Substitutions in a nanobody designed against a Crinkler effector domain

The target is the Crinkler effector protein N-terminal domain-containing protein of Rhizophagus irregularis.

Target sequence: MQITLKCFVLGENLSNSFKVKIDTGDTVLDLKKLIFEKKKNDITSKYPSELKLWKVDIGKDDEEKRKILRNQSRYTSELEGTELSPDESISKSWHSTGNRQPKENSIHVIVRGKLD

Starting nanobody, numbered sequentially along the chain: QVQLQESGGGLVMTGGSLRLSCAVSGRTSSVSGVAWFRQAPGKEREFVSGMELGLGRTYSADSVKDRFTISRDKTKNTVYLQMNSLKPEDTAVYYCAATTEISSNPSTRPEEYDYWGQGTQVTVSS

This is the structural model for those sequences.
């Protein structure tokens, strides 16, 4: 069952958010690999496993969290996210139907590359 | 902007083999998937085989899955279609196509591909 997640790399402009289609049976490591292939020339990470990902739900109208994303390049707990473990299934965080579907017009995944 | 150039087509006998090449140039880092489509005279363009570049997953149409293999050479920005055990019904113009949309599986729908090559003719004679 495929879902679409909107991803944002910390430190980029919000207009550089991008969508990833992924199967709910895939792993977080698979998601890291997809993100890495797209962003490898834009981040300092050498391997997909060096990415850190957080599950978030930052709606279009969430001005407070979107202001944080515009102004900060580091993850902060004010985003109220949960860090995703690489070996867990996507289905632990999102489903393709029901209440656990990714909400439309939200950012679902925050991405951080390798620190210095 | 992404440019695609197919090569390797030609005339081959039934049972023969060909390898098609798709050279990808321009903004190659934006490409997330590459696929081969084909179109025979009087028929609609149909999916043949595709590759999603992040995970390396591939998918081929049932009619070719045991005979055709898609692969790539990252160092040359080139995707290949190895076609074995060719049949007259494989006769078509073969197109390489690329998408910038990220997906964990290759798309089989032509409308999901943003860039297309000019095509290369494959003719399989009996």
């Amino acid at each position: 069952m495929q879902i679409t997640l909107k991803c944002f790399v910390l430190g980029e402009n919000l207009s550089n958010s991008f969508k990833v289609k992924i199967d709910t049976g895939d792993t977080v490591l698979d998601l890291k690999k997809l993100i890495f292939e797209k962003k490898k020339n834009d981040i300092t990470s050498k391997y997909p496993s060096e990415l850190k990902l957080w599950k978030v739900d930052i709606g279009k109208d969430d001005e407070e969290k979107r202001k944080i994303l515009r102004n900060q390049s580091r993850y902060t707990s004010e985003l109220e996210g949960t860090e995703l473990s690489p070996d867990e299934s996507i289905s632990k965080s999102w489903h393709s139907t029901g209440n656990r579907q990714p909400k439309e017009n939200s950012i679902h995944v925050i991405v951080r590359g390798k620190l210095d | 902007q992404v440019q695609l150039q197919e090569s390797g087509g030609g005339l081959v006998m039934t049972g023969g083999s060909l390898r098609l090449s798709c050279a990808v140039s321009g903004r190659t880092s934006s490409v997330s998937g590459v696929a081969w489509f084909r179109q025979a005279p009087g028929k609609e363009r149909e999916f043949v085989s595709g590759m999603e570049l992040g995970l390396g997953r591939t998918y081929s149409a049932d009619s070719v899955k045991d005979r055709f293999t898609i692969s790539r050479d990252k160092t040359k920005n080139t995707v290949y279609l190895q076609m074995n055990s060719l049949k007259p019904e494989d006769t078509a113009v073969y197109y390489c196509a690329a998408t910038t949309e990220i997906s964990s599986n290759p798309s089989t729908r032509p409308e999901e591909y943003d860039y297309w090559g000019q095509g290369t003719q494959v003719t399989v004679s009996s």

All structures and binding effects here are model predictions, and experiments might show something different.

In the binder's CDR3, Ser104 hydrogen-bonds to the target's Asp26 and the backbones of Lys21 and Asp23, and rests against Ile22. What does Ser104→Thr do?

Result: Predicted binding is sharply reduced, and no reliable bound arrangement emerges. Threonine keeps the hydroxyl, so its extra methyl group probably crowds a tight site.

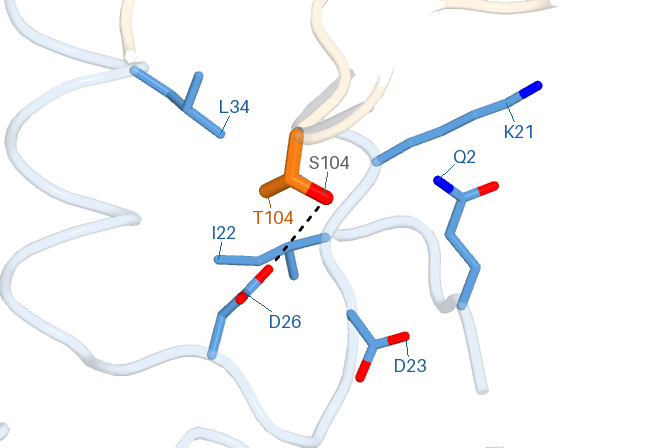
Ser104→Thr near target Lys21, Ile22, Asp23 and Asp26, with the old side chain gray, the new one orange and target residues blue. Here and below, any dashes link polar atoms that lie close in one sampled model; the text goes by what most predictions agree on, which may be fewer bonds.

The binder's Ile102, also in CDR3, sits against the target's Phe18, Val20, Leu34 and Lys38 and forms a backbone hydrogen bond with Lys21. How does Ile102→Asp fare?

Result: It comes out far behind in the prediction, with its placement uncertain. Burying a charge in this largely nonpolar pocket is likely costly, even with a lysine nearby.

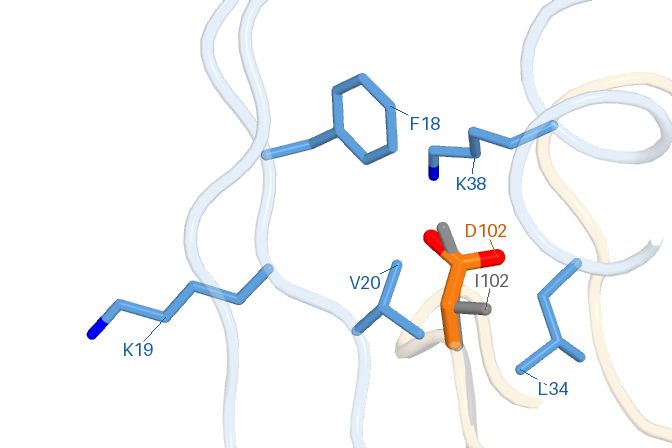
Ile102→Asp near target Phe18, Val20, Leu34 and Lys38.

The binder's Ser104 hydrogen-bonds beside two target aspartates, Asp23 and Asp26. What follows from Ser104→Arg?

Result: This variant is a much poorer predicted binder and has no dependable binding mode. The charge suits the neighborhood, but arginine presumably cannot fit in serine's space.

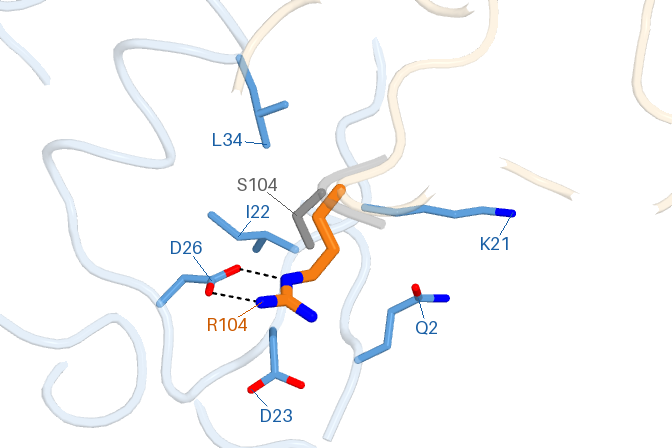
Ser104→Arg near target Lys21, Ile22, Asp23 and Asp26.

The binder's Glu101 forms a salt bridge with the target's Lys21, while Ser104 bonds to that lysine's backbone. What is the effect of Glu101→Gly/Ser104→Val?

Result: The pair is predicted to diminish binding greatly, leaving the complex ill-defined. Glycine gives up the charge, and valine replaces a hydroxyl with branched bulk. Either or both could be responsible.

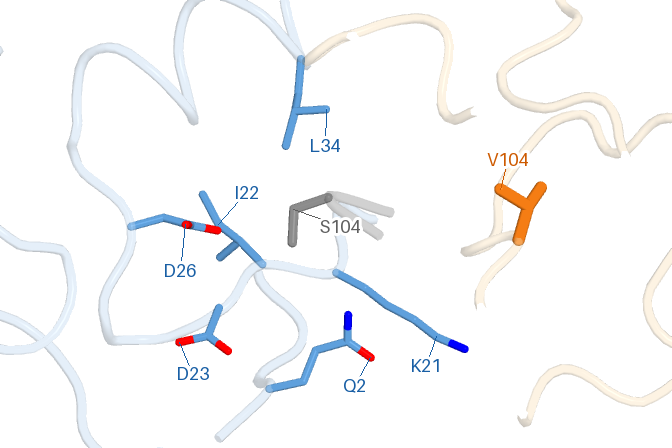
Ser104→Val, with the variant overlaid on the earlier design's pose, near target Lys21, Ile22, Asp23 and Asp26.

In CDR2, the binder's Arg57 makes salt bridges with the target's Asp26 and Asp30. How does Arg57→Asn compare?

Result: Predicted binding is heavily reduced. Asn57 makes no lasting contact with the target, probably because it lacks both the reach and the charge to engage the aspartates.

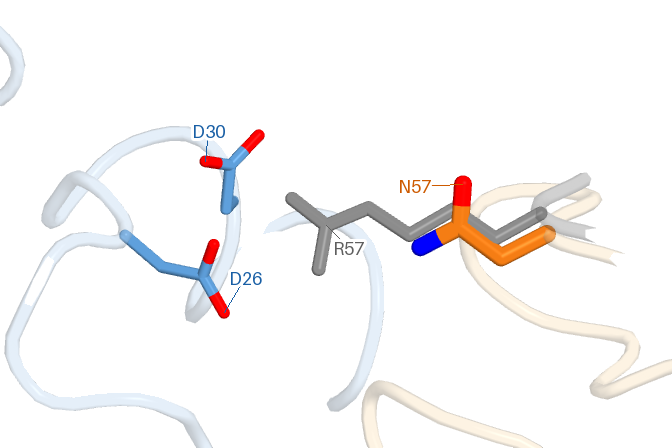
Arg57→Asn near target Asp26 and Asp30.

The binder's Ile102 occupies the pocket between Phe18 and Val20 on a target strand and Leu34 and Lys38 on a helix. What happens with Ile102→Val?

Result: It comes out ahead in the prediction and becomes the parent sequence. Val102 keeps the backbone bond and the other pocket contacts but leaves Phe18, and the binder's Ser103 no longer rests on the target's Lys21. These losses do not explain the gain, though the smaller side chain may seat more comfortably.

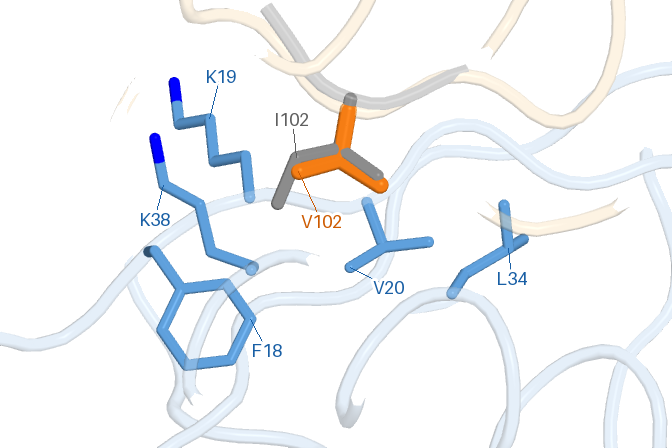
Ile102→Val near target Phe18, Val20, Leu34 and Lys38.

The binder's Gly54, in CDR2, grazes Lys33, Leu34 and Glu37 on the target helix. What does Gly54→Asn do?

Result: The variant is a far poorer predicted binder. Asn54 meets the target's Glu37, but the binder's Leu55 loses contact with Asp30 and its Thr100 loses a hydrogen bond to the backbone at Lys38. A side chain here may push the binder off the helix.

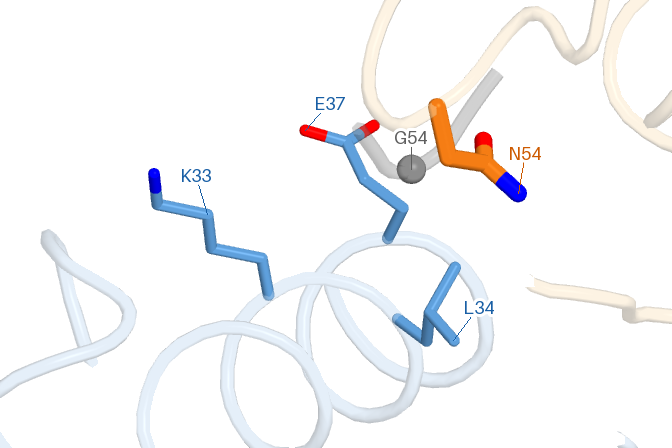
Gly54→Asn near target Lys33, Leu34 and Glu37.

The binder's Glu52, also in CDR2, only brushes the target's Leu34. What comes of Glu52→Pro?

Result: Predicted binding is essentially unchanged, and the parent sequence stays. Pro52 has no persistent target contact, which suggests that the glutamate contributes little.

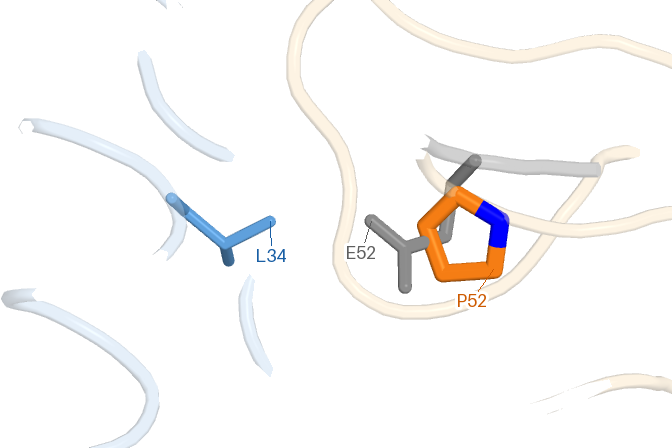
Glu52→Pro near target Leu34.

With the binder's Glu52 still at the fringe of the target's Leu34, how does Glu52→Ile fare?

Result: This substitution is predicted to boost binding and joins Val102 in the parent sequence. Ile52 touches Leu34 only lightly too, so contacts do not account for the gain. Isoleucine may suit the nonpolar surroundings or support the loop in a way proline does not.

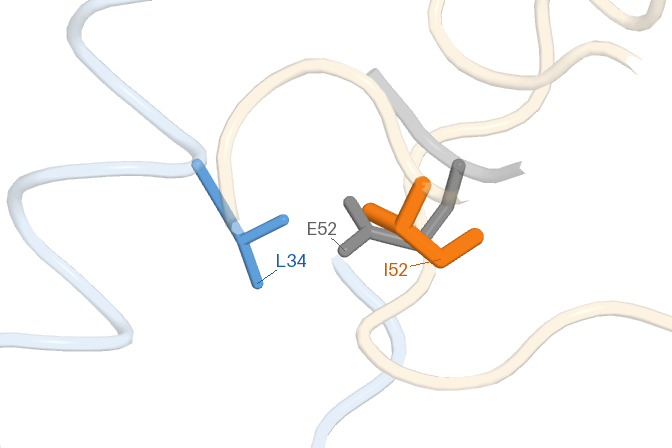
Glu52→Ile near target Leu34.

The binder's Val102 nestles against the target's Val20, Leu34 and Lys38. What is the effect of Val102→Leu?

Result: It comes out behind in the prediction. Leu102 keeps the backbone bond and reaches the target's Phe18 but loses Leu34, while the binder's Leu53 parts from Glu37. The pocket seems to prefer a compact side chain branched near the backbone.

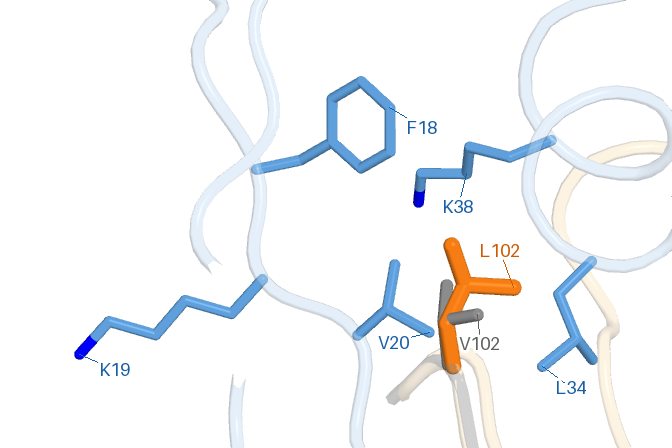
Val102→Leu near target Phe18, Val20, Leu34 and Lys38.

The binder's Arg57 pairs with the target's Asp26 and Asp30, and its Ser103, in CDR3, skims Gln2, Lys21 and Leu34. How does Arg57→Glu/Ser103→Arg compare?

Result: Predicted binding is greatly reduced. Glu57 holds no stable contact, and Arg103 lies against the target's Lys21, bringing two positive charges together. Given the Asn57 outcome, the lost salt bridges are the likelier cause, though this variant cannot separate the substitutions.

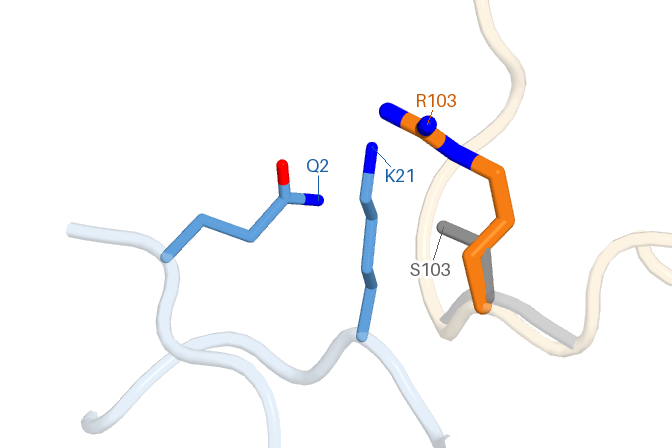
Ser103→Arg near target Gln2 and Lys21.

What happens with Arg57→Pro, at the binder position that bridges the target's Asp26 and Asp30?

Result: It is predicted to diminish binding severely. Pro57 does not engage the target, and the binder's Leu55 also slips off Asp30. Every replacement tried here removes the long, positive side chain, which points to the salt bridges as an anchor.

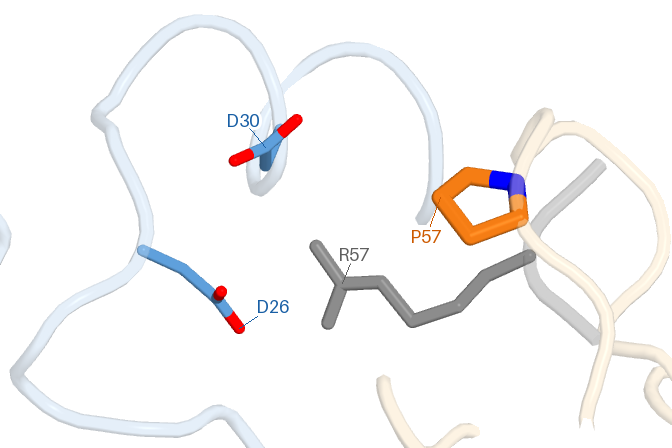
Arg57→Pro near target Asp26 and Asp30.

In CDR1, the binder's Ser29 lies against Asn41 in a target loop. What does Ser29→Thr do?

Result: Predicted binding stays about level, and the parent sequence keeps serine. Thr29 makes the same contact, so this site apparently has room for a methyl group but gains nothing from it.

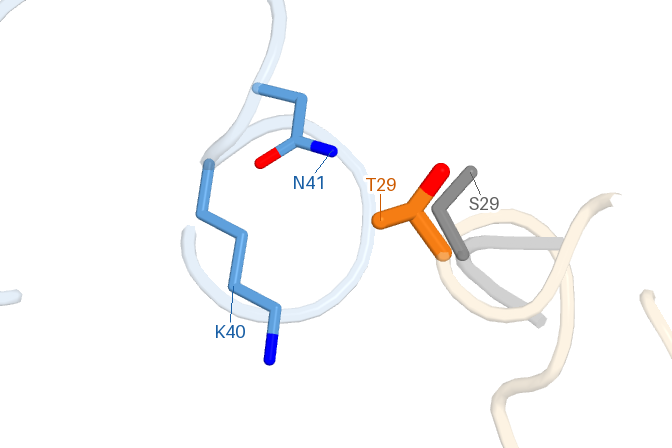
Ser29→Thr near target Lys40 and Asn41.

In the parent sequence, Gly54 lightly touches the target's Lys33 and Glu37. What follows from Gly54→Phe?

Result: The variant comes out far behind in the prediction. Phe54 presses on the target's Leu34 and Glu37, the binder's Ser104 gains contact with Leu34, and its Glu112 forms a salt bridge with Lys21. However, the binder's Leu53 loses Glu37, and its Leu55 loses Asp30 and Leu34. As with asparagine, added bulk seems to dislodge neighboring residues.

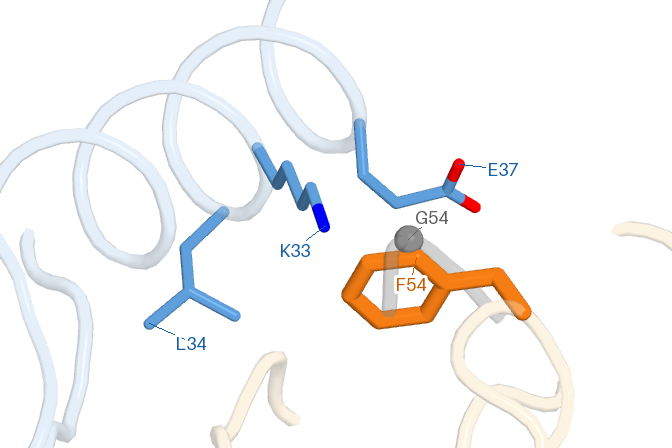
Gly54→Phe near target Lys33, Leu34 and Glu37.

The binder's Ser32, in CDR1, has no consistent target contact, and its Ser103 skims the target's Gln2, Lys21 and Leu34. How does Ser32→Leu/Ser103→Arg fare?

Result: This variant is a better predicted binder, and both substitutions are kept. Leu32 settles against the target's Glu37 and Lys38, while Arg103 hydrogen-bonds to Gln2 and lies along Lys21 despite their like charges. The binder's Leu53 loses Glu37, and its Arg72 is no longer close to the similarly charged Lys40. The added contacts plausibly help, but neither substitution is tested alone, so neither can take the credit.

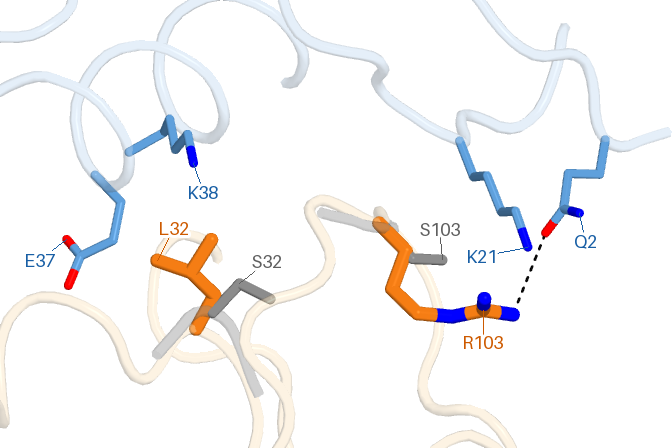
Ser32→Leu/Ser103→Arg near target Gln2, Lys21, Glu37 and Lys38.

The best design overall carries Ser32→Leu/Glu52→Ile/Ile102→Val/Ser103→Arg. It is a far better predicted binder than the starting nanobody, and its interface is modelled with confidence.

Final sequence: QVQLQESGGGLVMTGGSLRLSCAVSGRTSSVLGVAWFRQAPGKEREFVSGMILGLGRTYSADSVKDRFTISRDKTKNTVYLQMNSLKPEDTAVYYCAATTEVRSNPSTRPEEYDYWGQGTQVTVSS

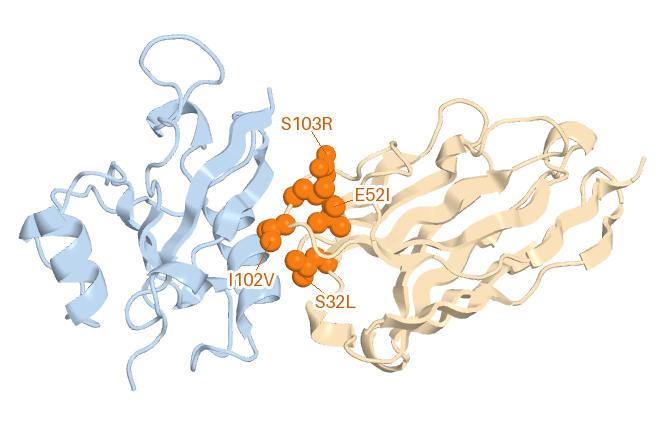
The whole final complex, with the target pale blue, the binder pale orange and side chains that differ from the start as orange spheres.

Against this target, the predictions favor a CDR3 that bonds backbone to backbone with the strand at Lys21, using binder positions 102 and 104. Position 102 suits a compact hydrophobic side chain, with valine ahead of isoleucine and leucine. Position 104 suits serine, small enough to fit while hydrogen-bonding to the target's Asp23 and Asp26. The binder's Glu101 adds a salt bridge to Lys21, though its separate value is untested.

In CDR2, the predictions favor arginine at 57 for the target's Asp26 and Asp30, isoleucine at 52, and glycine at 54, which appears to let the binder's Leu55 lie on the helix. At the margins, they favor leucine at 32 together with arginine at 103, and accept serine or threonine at 29. They argue against a buried acid at 102, added bulk at 54 or 104, and any loss of Arg57.